Mutating a nanobody against a Bacteroidaceae HEAT repeat protein

The binder covers a largely helical surface of a HEAT repeat domain-containing protein from Bacteroidaceae, where aromatic and aliphatic side chains lie among charged ones. The binder is a nanobody of 115 residues, and both chains are numbered sequentially rather than by an antibody scheme.

Target sequence: MISTIEEYIRLCDSDCRSDNRRTIVEELSHDVVSTILNHYPERLVWLAHNKRLPLEVLEILSNNETEDIRFTVAMTRRCNRKIFENLLLDKSESIRLILVRNKKL

Starting nanobody: QVQLVESGGGLVQAGGSLRLSCAASGFTVRRHIMYWYRQAPGKEREWVAAIDPFGLETEYADSVKGRFTISRDNAKNTVYLQMNSLKPEDTAVYYCYVSLTRKYWGQGTQVTVSA

Co-folded model of the target and the binder:
Amino acid sequence: MISTIEEYIRLCDSDCRSDNRRTIVEELSHDVVSTILNHYPERLVWLAHNKRLPLEVLEILSNNETEDIRFTVAMTRRCNRKIFENLLLDKSESIRLILVRNKKL
Amino acid sequence: QVQLVESGGGLVQAGGSLRLSCAASGFTVRRHIMYWYRQAPGKEREWVAAIDPFGLETEYADSVKGRFTISRDNAKNTVYLQMNSLKPEDTAVYYCYVSLTRKYWGQGTQVTVSA
Repeated sequence: MISTIEEYIRLCDSDCRSDNRRTIVEELSHDVVSTILNHYPERLVWLAHNKRLPLEVLEILSNNETEDIRFTVAMTRRCNRKIFENLLLDKSESIRLILVRNKKL
Repeated sequence: QVQLVESGGGLVQAGGSLRLSCAASGFTVRRHIMYWYRQAPGKEREWVAAIDPFGLETEYADSVKGRFTISRDNAKNTVYLQMNSLKPEDTAVYYCYVSLTRKYWGQGTQVTVSA
């Protein structure tokens, strides 16, 4: 579990692939997630790749103004109904296409 | 200054292959989703492919899936589009794209597929 923003940032910015991978596969504390959401918008694409990220956080990110963040959410296999509804009406055609294929709806 | 420079376009017969390159500067491709788009004459620009920051997840438009492969070389800060089994309908200007603080497009590279 990654429990401090300093540790999360160090692991993300490391040249070591195993450090980077920890940010993808390990659970992040609520404090880390909240801090990134509120204060580090430039890291949201990377945050959205975390496989342990709560669906509530993915839902928030599915409404983000930045296309890359919404695209990242659409690439996951973790869409619930609300995320699907948000992305199905996305102004980006590429996001809509990926959503349909990834959900196999 | 952020810059994307495409290369590798050209004229090829149907059934042939081309590999496009997108050399990036002013940012690190490793940290961003990288995209290929294309625009055929008289048509809207359309998404072709995307690769995530980890390089393990890729997505493609239905029209190119199974024929095109997006990849990247983080050491060269470069993204590639391998295009196989090319068809005349693949004729277009191909663009590399990234969304950072704003949207950045390359100049494009022409791909022409003759029957």

Every structure and outcome here comes from comparing computed models of the complex, and none is measured. Each step is made on the best design so far and judged against it. Mutations are always in the binder.

Step 1. The mutation p.Asp52Val alters a CDR2 residue lying against target His49 and Met75. The variant is predicted to bind about as well as the starting design, which we keep. Valine touches the same residues, while binder Ile33 loses target Thr72. The carboxylate seems dispensable here.

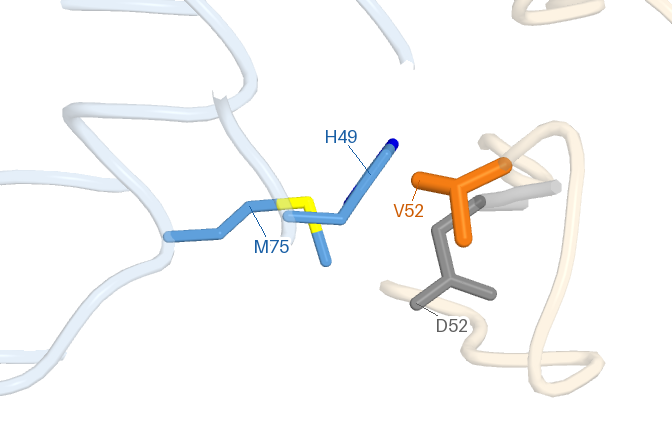
The mutation p.Asp52Val beside target His49 and Met75, with the old side chain gray, the new one orange and target residues blue. Only one of the repeated predictions is pictured each time, with dashes for its possible hydrogen bonds; the discussion ignores those that don't recur across predictions.

Step 2. Here p.Ile33Arg accompanies p.Asp52Asn. Ile33, in CDR1, rests on target Asp68, Phe71 and Thr72, and Asp52 on His49 and Met75. Predicted recognition is poorer, and the pair is dropped. The complex is too uncertain to read contacts from. Arginine may fit badly beside target Phe71, but we cannot separate the mutations.

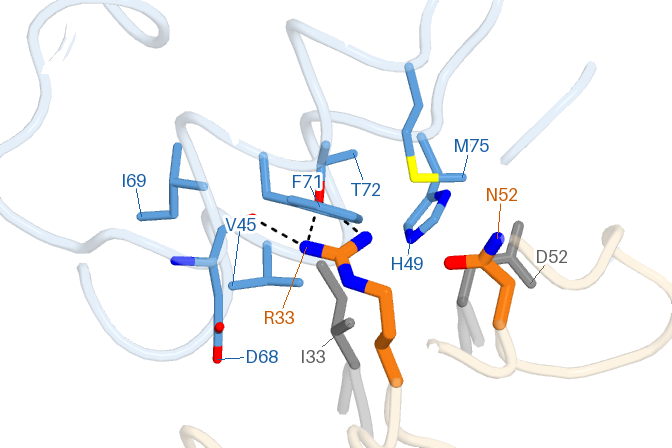
The mutations p.Ile33Arg and p.Asp52Asn near target His49, Asp68, Phe71 and Met75.

Step 3. This step combines p.Tyr35His, p.Asp52Val and p.Phe54Gly. Tyr35, in CDR1, hydrogen bonds to target Asp68 and touches both it and Phe71. Asp52 meets target His49 and Met75, and Phe54, also in CDR2, covers Ile24, Trp46 and His49. With these in place, predicted binding rises, and all are carried forward. His35 keeps the hydrogen bond and the Phe71 contact, and Val52 keeps its neighbours. Gly54 only grazes target Arg17 and Trp46, while binder Leu56 picks up Ile24. Smaller side chains may let the loops settle better, though no single mutation can take the credit.

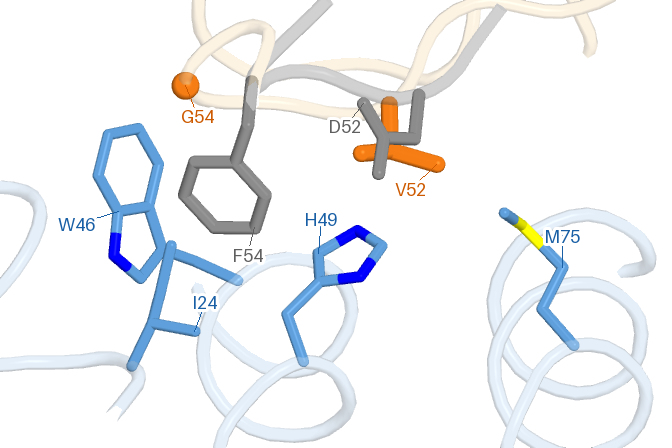
The mutations p.Phe54Gly and p.Asp52Val with target Ile24, Trp46, His49 and Met75.

Step 4. The mutation p.Pro53Arg replaces a CDR2 proline nestled against target Val45, Trp46 and His49. It likely weakens binding in the model, so proline stays. Arginine retains Trp46 and hydrogen bonds to the backbone of target Cys12, but gives up Val45 and His49. A long, charged chain is probably a poor substitute for compact packing here.

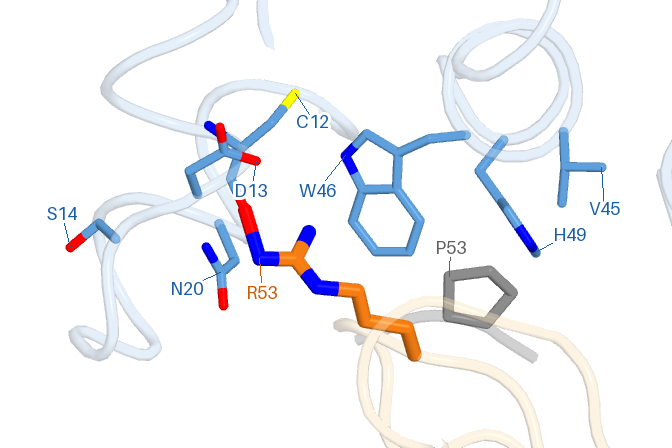
The mutation p.Pro53Arg with target Cys12, Val45, Trp46 and His49.

Step 5. Next come p.Ile33Arg, p.Pro53Gln and p.Glu59Trp. Ile33 now touches target Val45, Asp68 and Phe71; Pro53 touches Val45, Trp46 and His49; and Glu59, in CDR2, lies along Met75 and Ile98. The set is expected to lower affinity and is discarded. Again the model finds no reliable placement. Arg33 is shared with step 2, which makes it a suspect, although it is never tested alone.

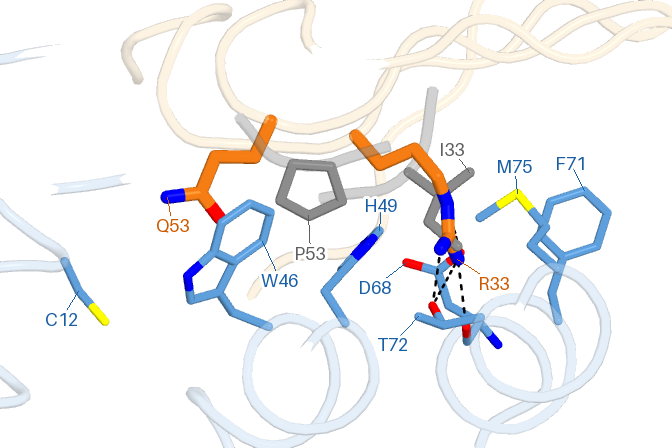
The mutations p.Ile33Arg and p.Pro53Gln near target Trp46, His49, Asp68 and Phe71.

Step 6. The mutation p.Pro53Asn returns to the proline against target Val45, Trp46 and His49. The model estimates little change in binding, and the best design so far stands. Asparagine keeps Trp46 and His49 and trades Val45 for Ile24, while binder Tyr37 gains a hydrogen bond to target Ser94. Compared with arginine, a short, neutral side chain seems easier to accommodate.

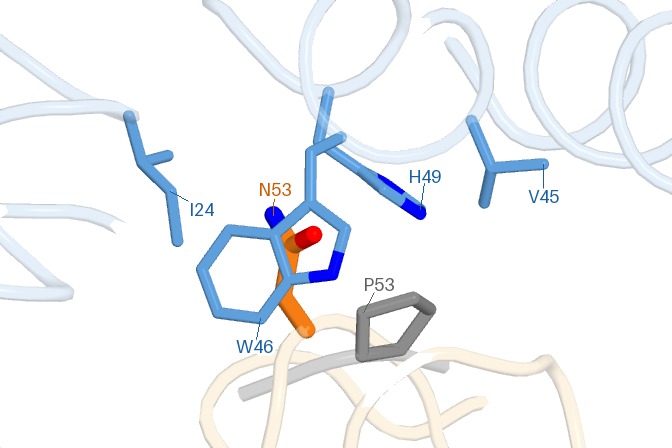
The mutation p.Pro53Asn with target Ile24, Val45, Trp46 and His49.

Step 7. This step pairs p.Arg31Tyr with p.Leu56Tyr. Arg31, in CDR1, forms a salt bridge with target Asp13 but sits near the like charge of Arg43. Leu56, in CDR2, touches target Arg21 and Ile24. The variant is a stronger predicted binder, and both tyrosines are kept. Tyr31 hydrogen bonds to target Asp13 and leans on Trp46, while Tyr56 meets Arg17. Relieving repulsion while keeping a polar link to Asp13 may help, but either mutation could be responsible.

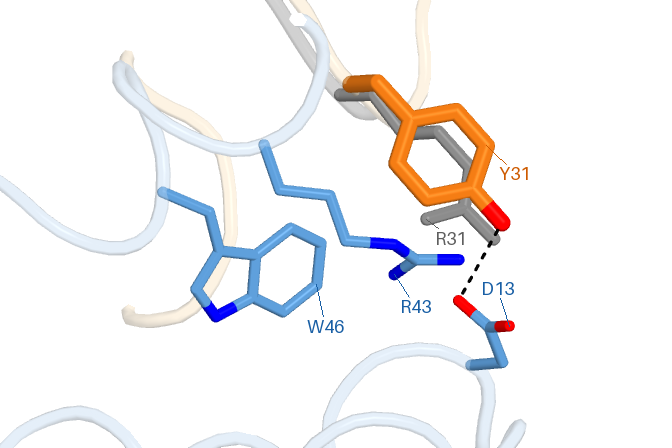
The mutation p.Arg31Tyr with target Asp13, Arg43 and Trp46.

Step 8. The mutation p.Val29Phe changes a CDR1 residue with no persistent target contact. Modelled recognition is better, and the variant becomes the best design so far. Phe29 makes no lasting contact either, but binder Tyr31 leaves target Trp46 for Glu42 and Arg43, hydrogen bonding to the latter. The effect looks indirect, perhaps through reshaping the loop.

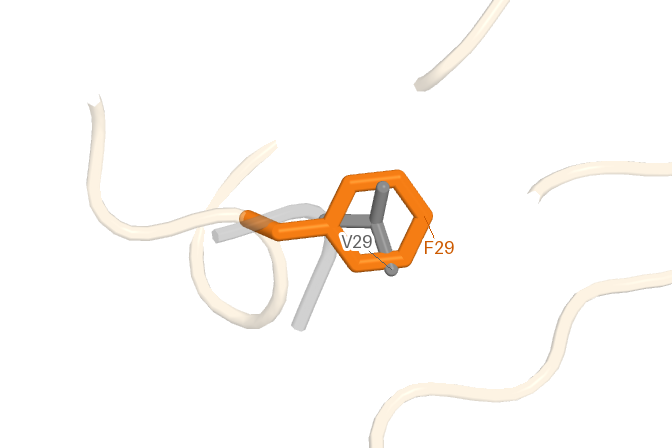
The mutation p.Val29Phe, with no target residue close enough to draw.

Step 9. Here p.His32Val, p.Pro53Met and p.Tyr56Ser come together. His32, in CDR1, brushes target Glu42, Pro53 rests on Val45 and Trp46, and Tyr56 now touches Ile24. Predicted binding falls sharply, and none is kept. Val32 and Ser56 hold no stable contact, Met53 exchanges target Val45 for His49, and binder Tyr31 slips from Glu42 back to Trp46. These losses may add up, but their shares are unknown.

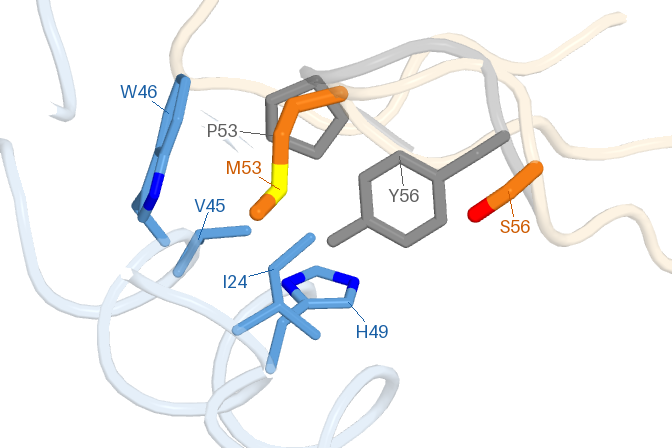
The mutations p.Pro53Met and p.Tyr56Ser with target Ile24, Val45, Trp46 and His49.

Step 10. The mutation p.Gly55Gln adds a side chain at a CDR2 position that has no regular contact with the target. The binder plausibly binds better in the model, and we carry it forward. Gln55 lies against target Arg21, although binder Tyr56 lets go of Ile24. A neutral, polar chain probably suits this spot by adding contact without repelling the arginine.

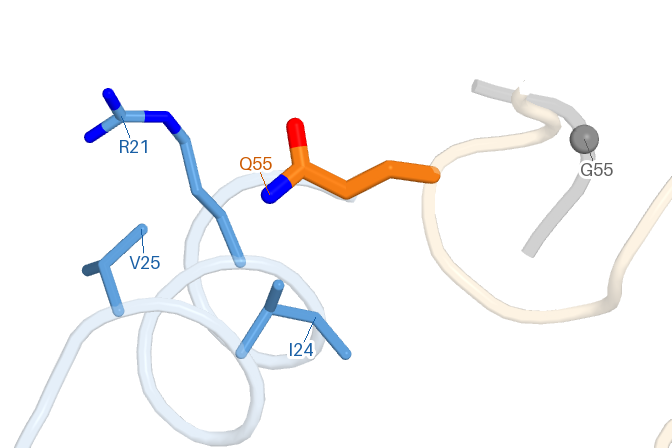
The mutation p.Gly55Gln near target Arg21, Ile24 and Val25, with the old binder laid onto the new pose.

Step 11. This step combines p.Glu59Val with the CDR3 mutations p.Tyr97Gln and p.Leu100Asn. Glu59 touches target Met75 and Ile98 and forms a salt bridge with Arg101. Tyr97 lies against and hydrogen bonds to target Glu67, and Leu100 skims Thr66. The set is expected to lower affinity and is left behind. Val59 adds target Phe71 but loses the salt bridge, Gln97 loses Glu67, and Asn100 still skims Thr66. Binder Arg30 switches its salt bridge from target Asp13 to Asp15, and binder Lys103 pairs with Glu67. The new contacts apparently do not repay those lost.

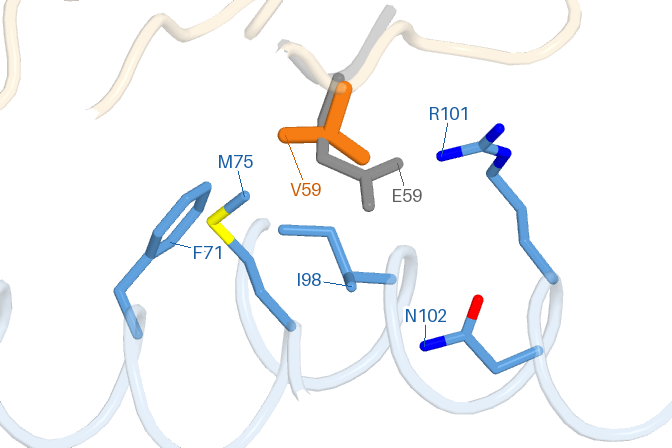
The mutation p.Glu59Val with target Phe71, Met75, Ile98 and Arg101.

Step 12. Next are p.Ala50Leu, p.Tyr56Thr and p.Tyr97Gly. Ala50, in CDR2, sits against target Phe71, Tyr56 now grazes Arg17, and Tyr97 holds Glu67. The model estimates greatly diminished binding, so the design is unchanged. Leu50 adds target Met75 and Thr56 finds Arg21 and Ile24, but Gly97 abandons Glu67. Binder Ile33 loses its contact with target Asp68, and His35 its hydrogen bond there. As in step 11, a loosened hold on this acidic pair may be the cost, though no mutation is isolated.

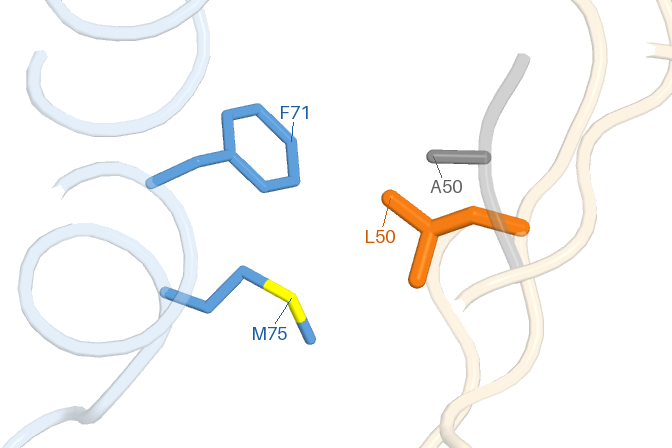
The mutation p.Ala50Leu with target Phe71 and Met75.

Step 13. Here we have p.His32Arg, p.Pro53Ile and p.Ser99Phe. His32 brushes target Glu42, Pro53 rests on Val45 and Trp46, and Ser99, in CDR3, touches Asp68. The variant is a far weaker predicted binder and is set aside. Arg32 only skims target Glu42 and Asp68, Ile53 has no sustained contact, and Phe99 lies on Thr66 and Glu67. Binder Arg30 also loses target Asp13 and Ser14. With all three loops altered, this step alone cannot locate the cause.

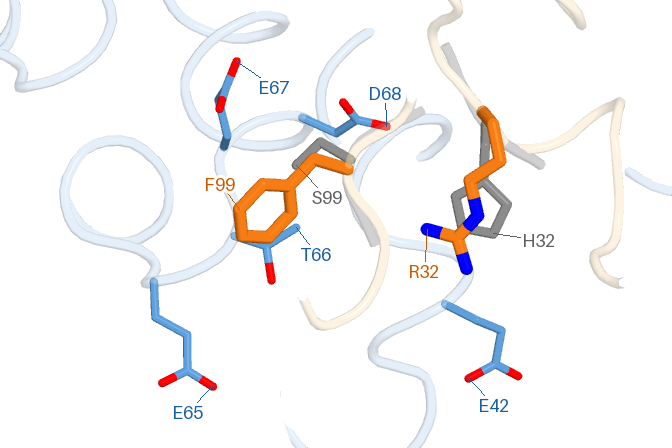
The mutations p.Ser99Phe and p.His32Arg near target Glu42, Thr66, Glu67 and Asp68.

Step 14. The mutation p.Arg30Tyr replaces a CDR1 arginine that forms a salt bridge with target Asp13 and hydrogen bonds to the backbone of Cys12 and Ser14. Predicted recognition is poorer, and arginine stays. Tyrosine makes only glancing contact with target Asp13 and Trp46. It probably cannot replace the charge and multiple hydrogen bond donors of the guanidinium group.

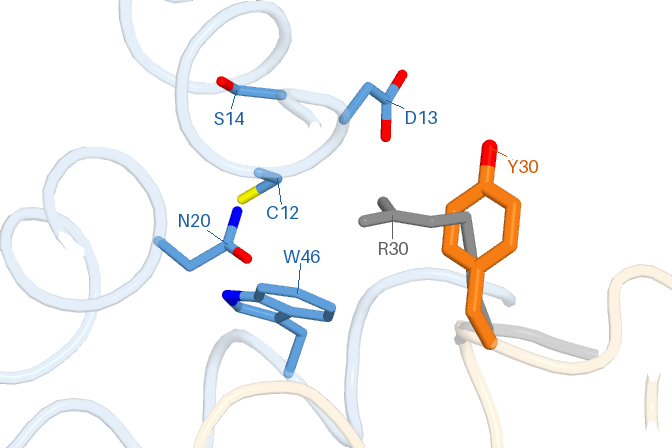
The mutation p.Arg30Tyr with target Cys12, Asp13, Ser14 and Trp46.

Step 15. Now p.Ser99Phe is made alone, at the serine touching target Asp68. Predicted binding falls steeply, and serine is retained. The ring again lies on target Thr66 and Glu67 instead of Asp68, and binder Tyr97 no longer rests against Glu67. A bulky hydrophobe seems ill suited to this acidic patch, and could explain much of step 13.

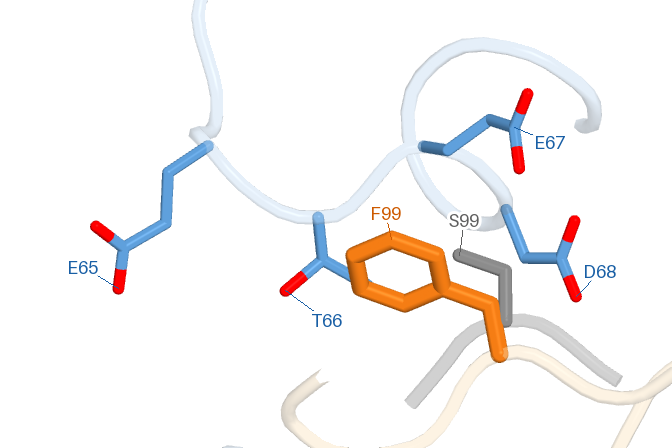
The mutation p.Ser99Phe with target Thr66, Glu67 and Asp68.

Step 16. The mutation p.Ser99Ile puts a branched side chain in place of the same serine beside target Asp68. It plausibly binds far worse in the model and is not kept. Isoleucine still touches Asp68, but binder Tyr97 loses its packing against target Glu67, and Ile33 loses Phe71. Both replacements suggest that extra nonpolar bulk here disturbs neighbouring contacts.

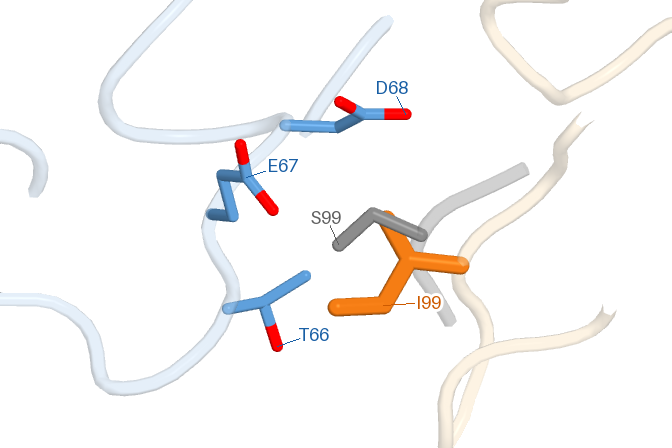
The mutation p.Ser99Ile with target Thr66, Glu67 and Asp68.

The best design overall is that of step 10, carrying p.Val29Phe, p.Arg31Tyr, p.Tyr35His, p.Asp52Val, p.Phe54Gly, p.Gly55Gln and p.Leu56Tyr. It is predicted to bind far better than the start, with a confidently modelled interface.

Final nanobody: QVQLVESGGGLVQAGGSLRLSCAASGFTFRYHIMHWYRQAPGKEREWVAAIVPGQYETEYADSVKGRFTISRDNAKNTVYLQMNSLKPEDTAVYYCYVSLTRKYWGQGTQVTVSA

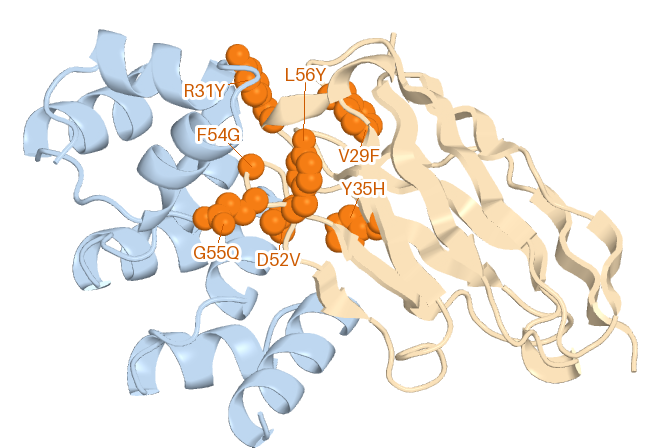
The final complex, with the target pale blue, the binder pale orange and side chains that differ from the start as orange spheres.

Against this target, the predictions favor compact packing flanked by well-matched polar groups. Binder Ile33, His35, Trp47 and Ala50 surround target Phe71, with His35 hydrogen bonding to Asp68. Binder position 53 prefers a small residue, proline or asparagine, against target Trp46. The clearest single-mutation evidence supports binder Arg30 at target Asp13, Ser99 at Asp68, Gln55 at Arg21, and Phe29, which seems to act from within the loop. Evidence from combined mutations supports a neutral Tyr31 between target Asp13 and Arg43, Tyr97 at Glu67, and an acidic Glu59 at Arg101.

The predictions argue against large hydrophobic side chains at binder position 99, arginine at 53 and trading Arg30 for tyrosine. Less certainly, they also disfavor arginine at 33 and the loss of Tyr97.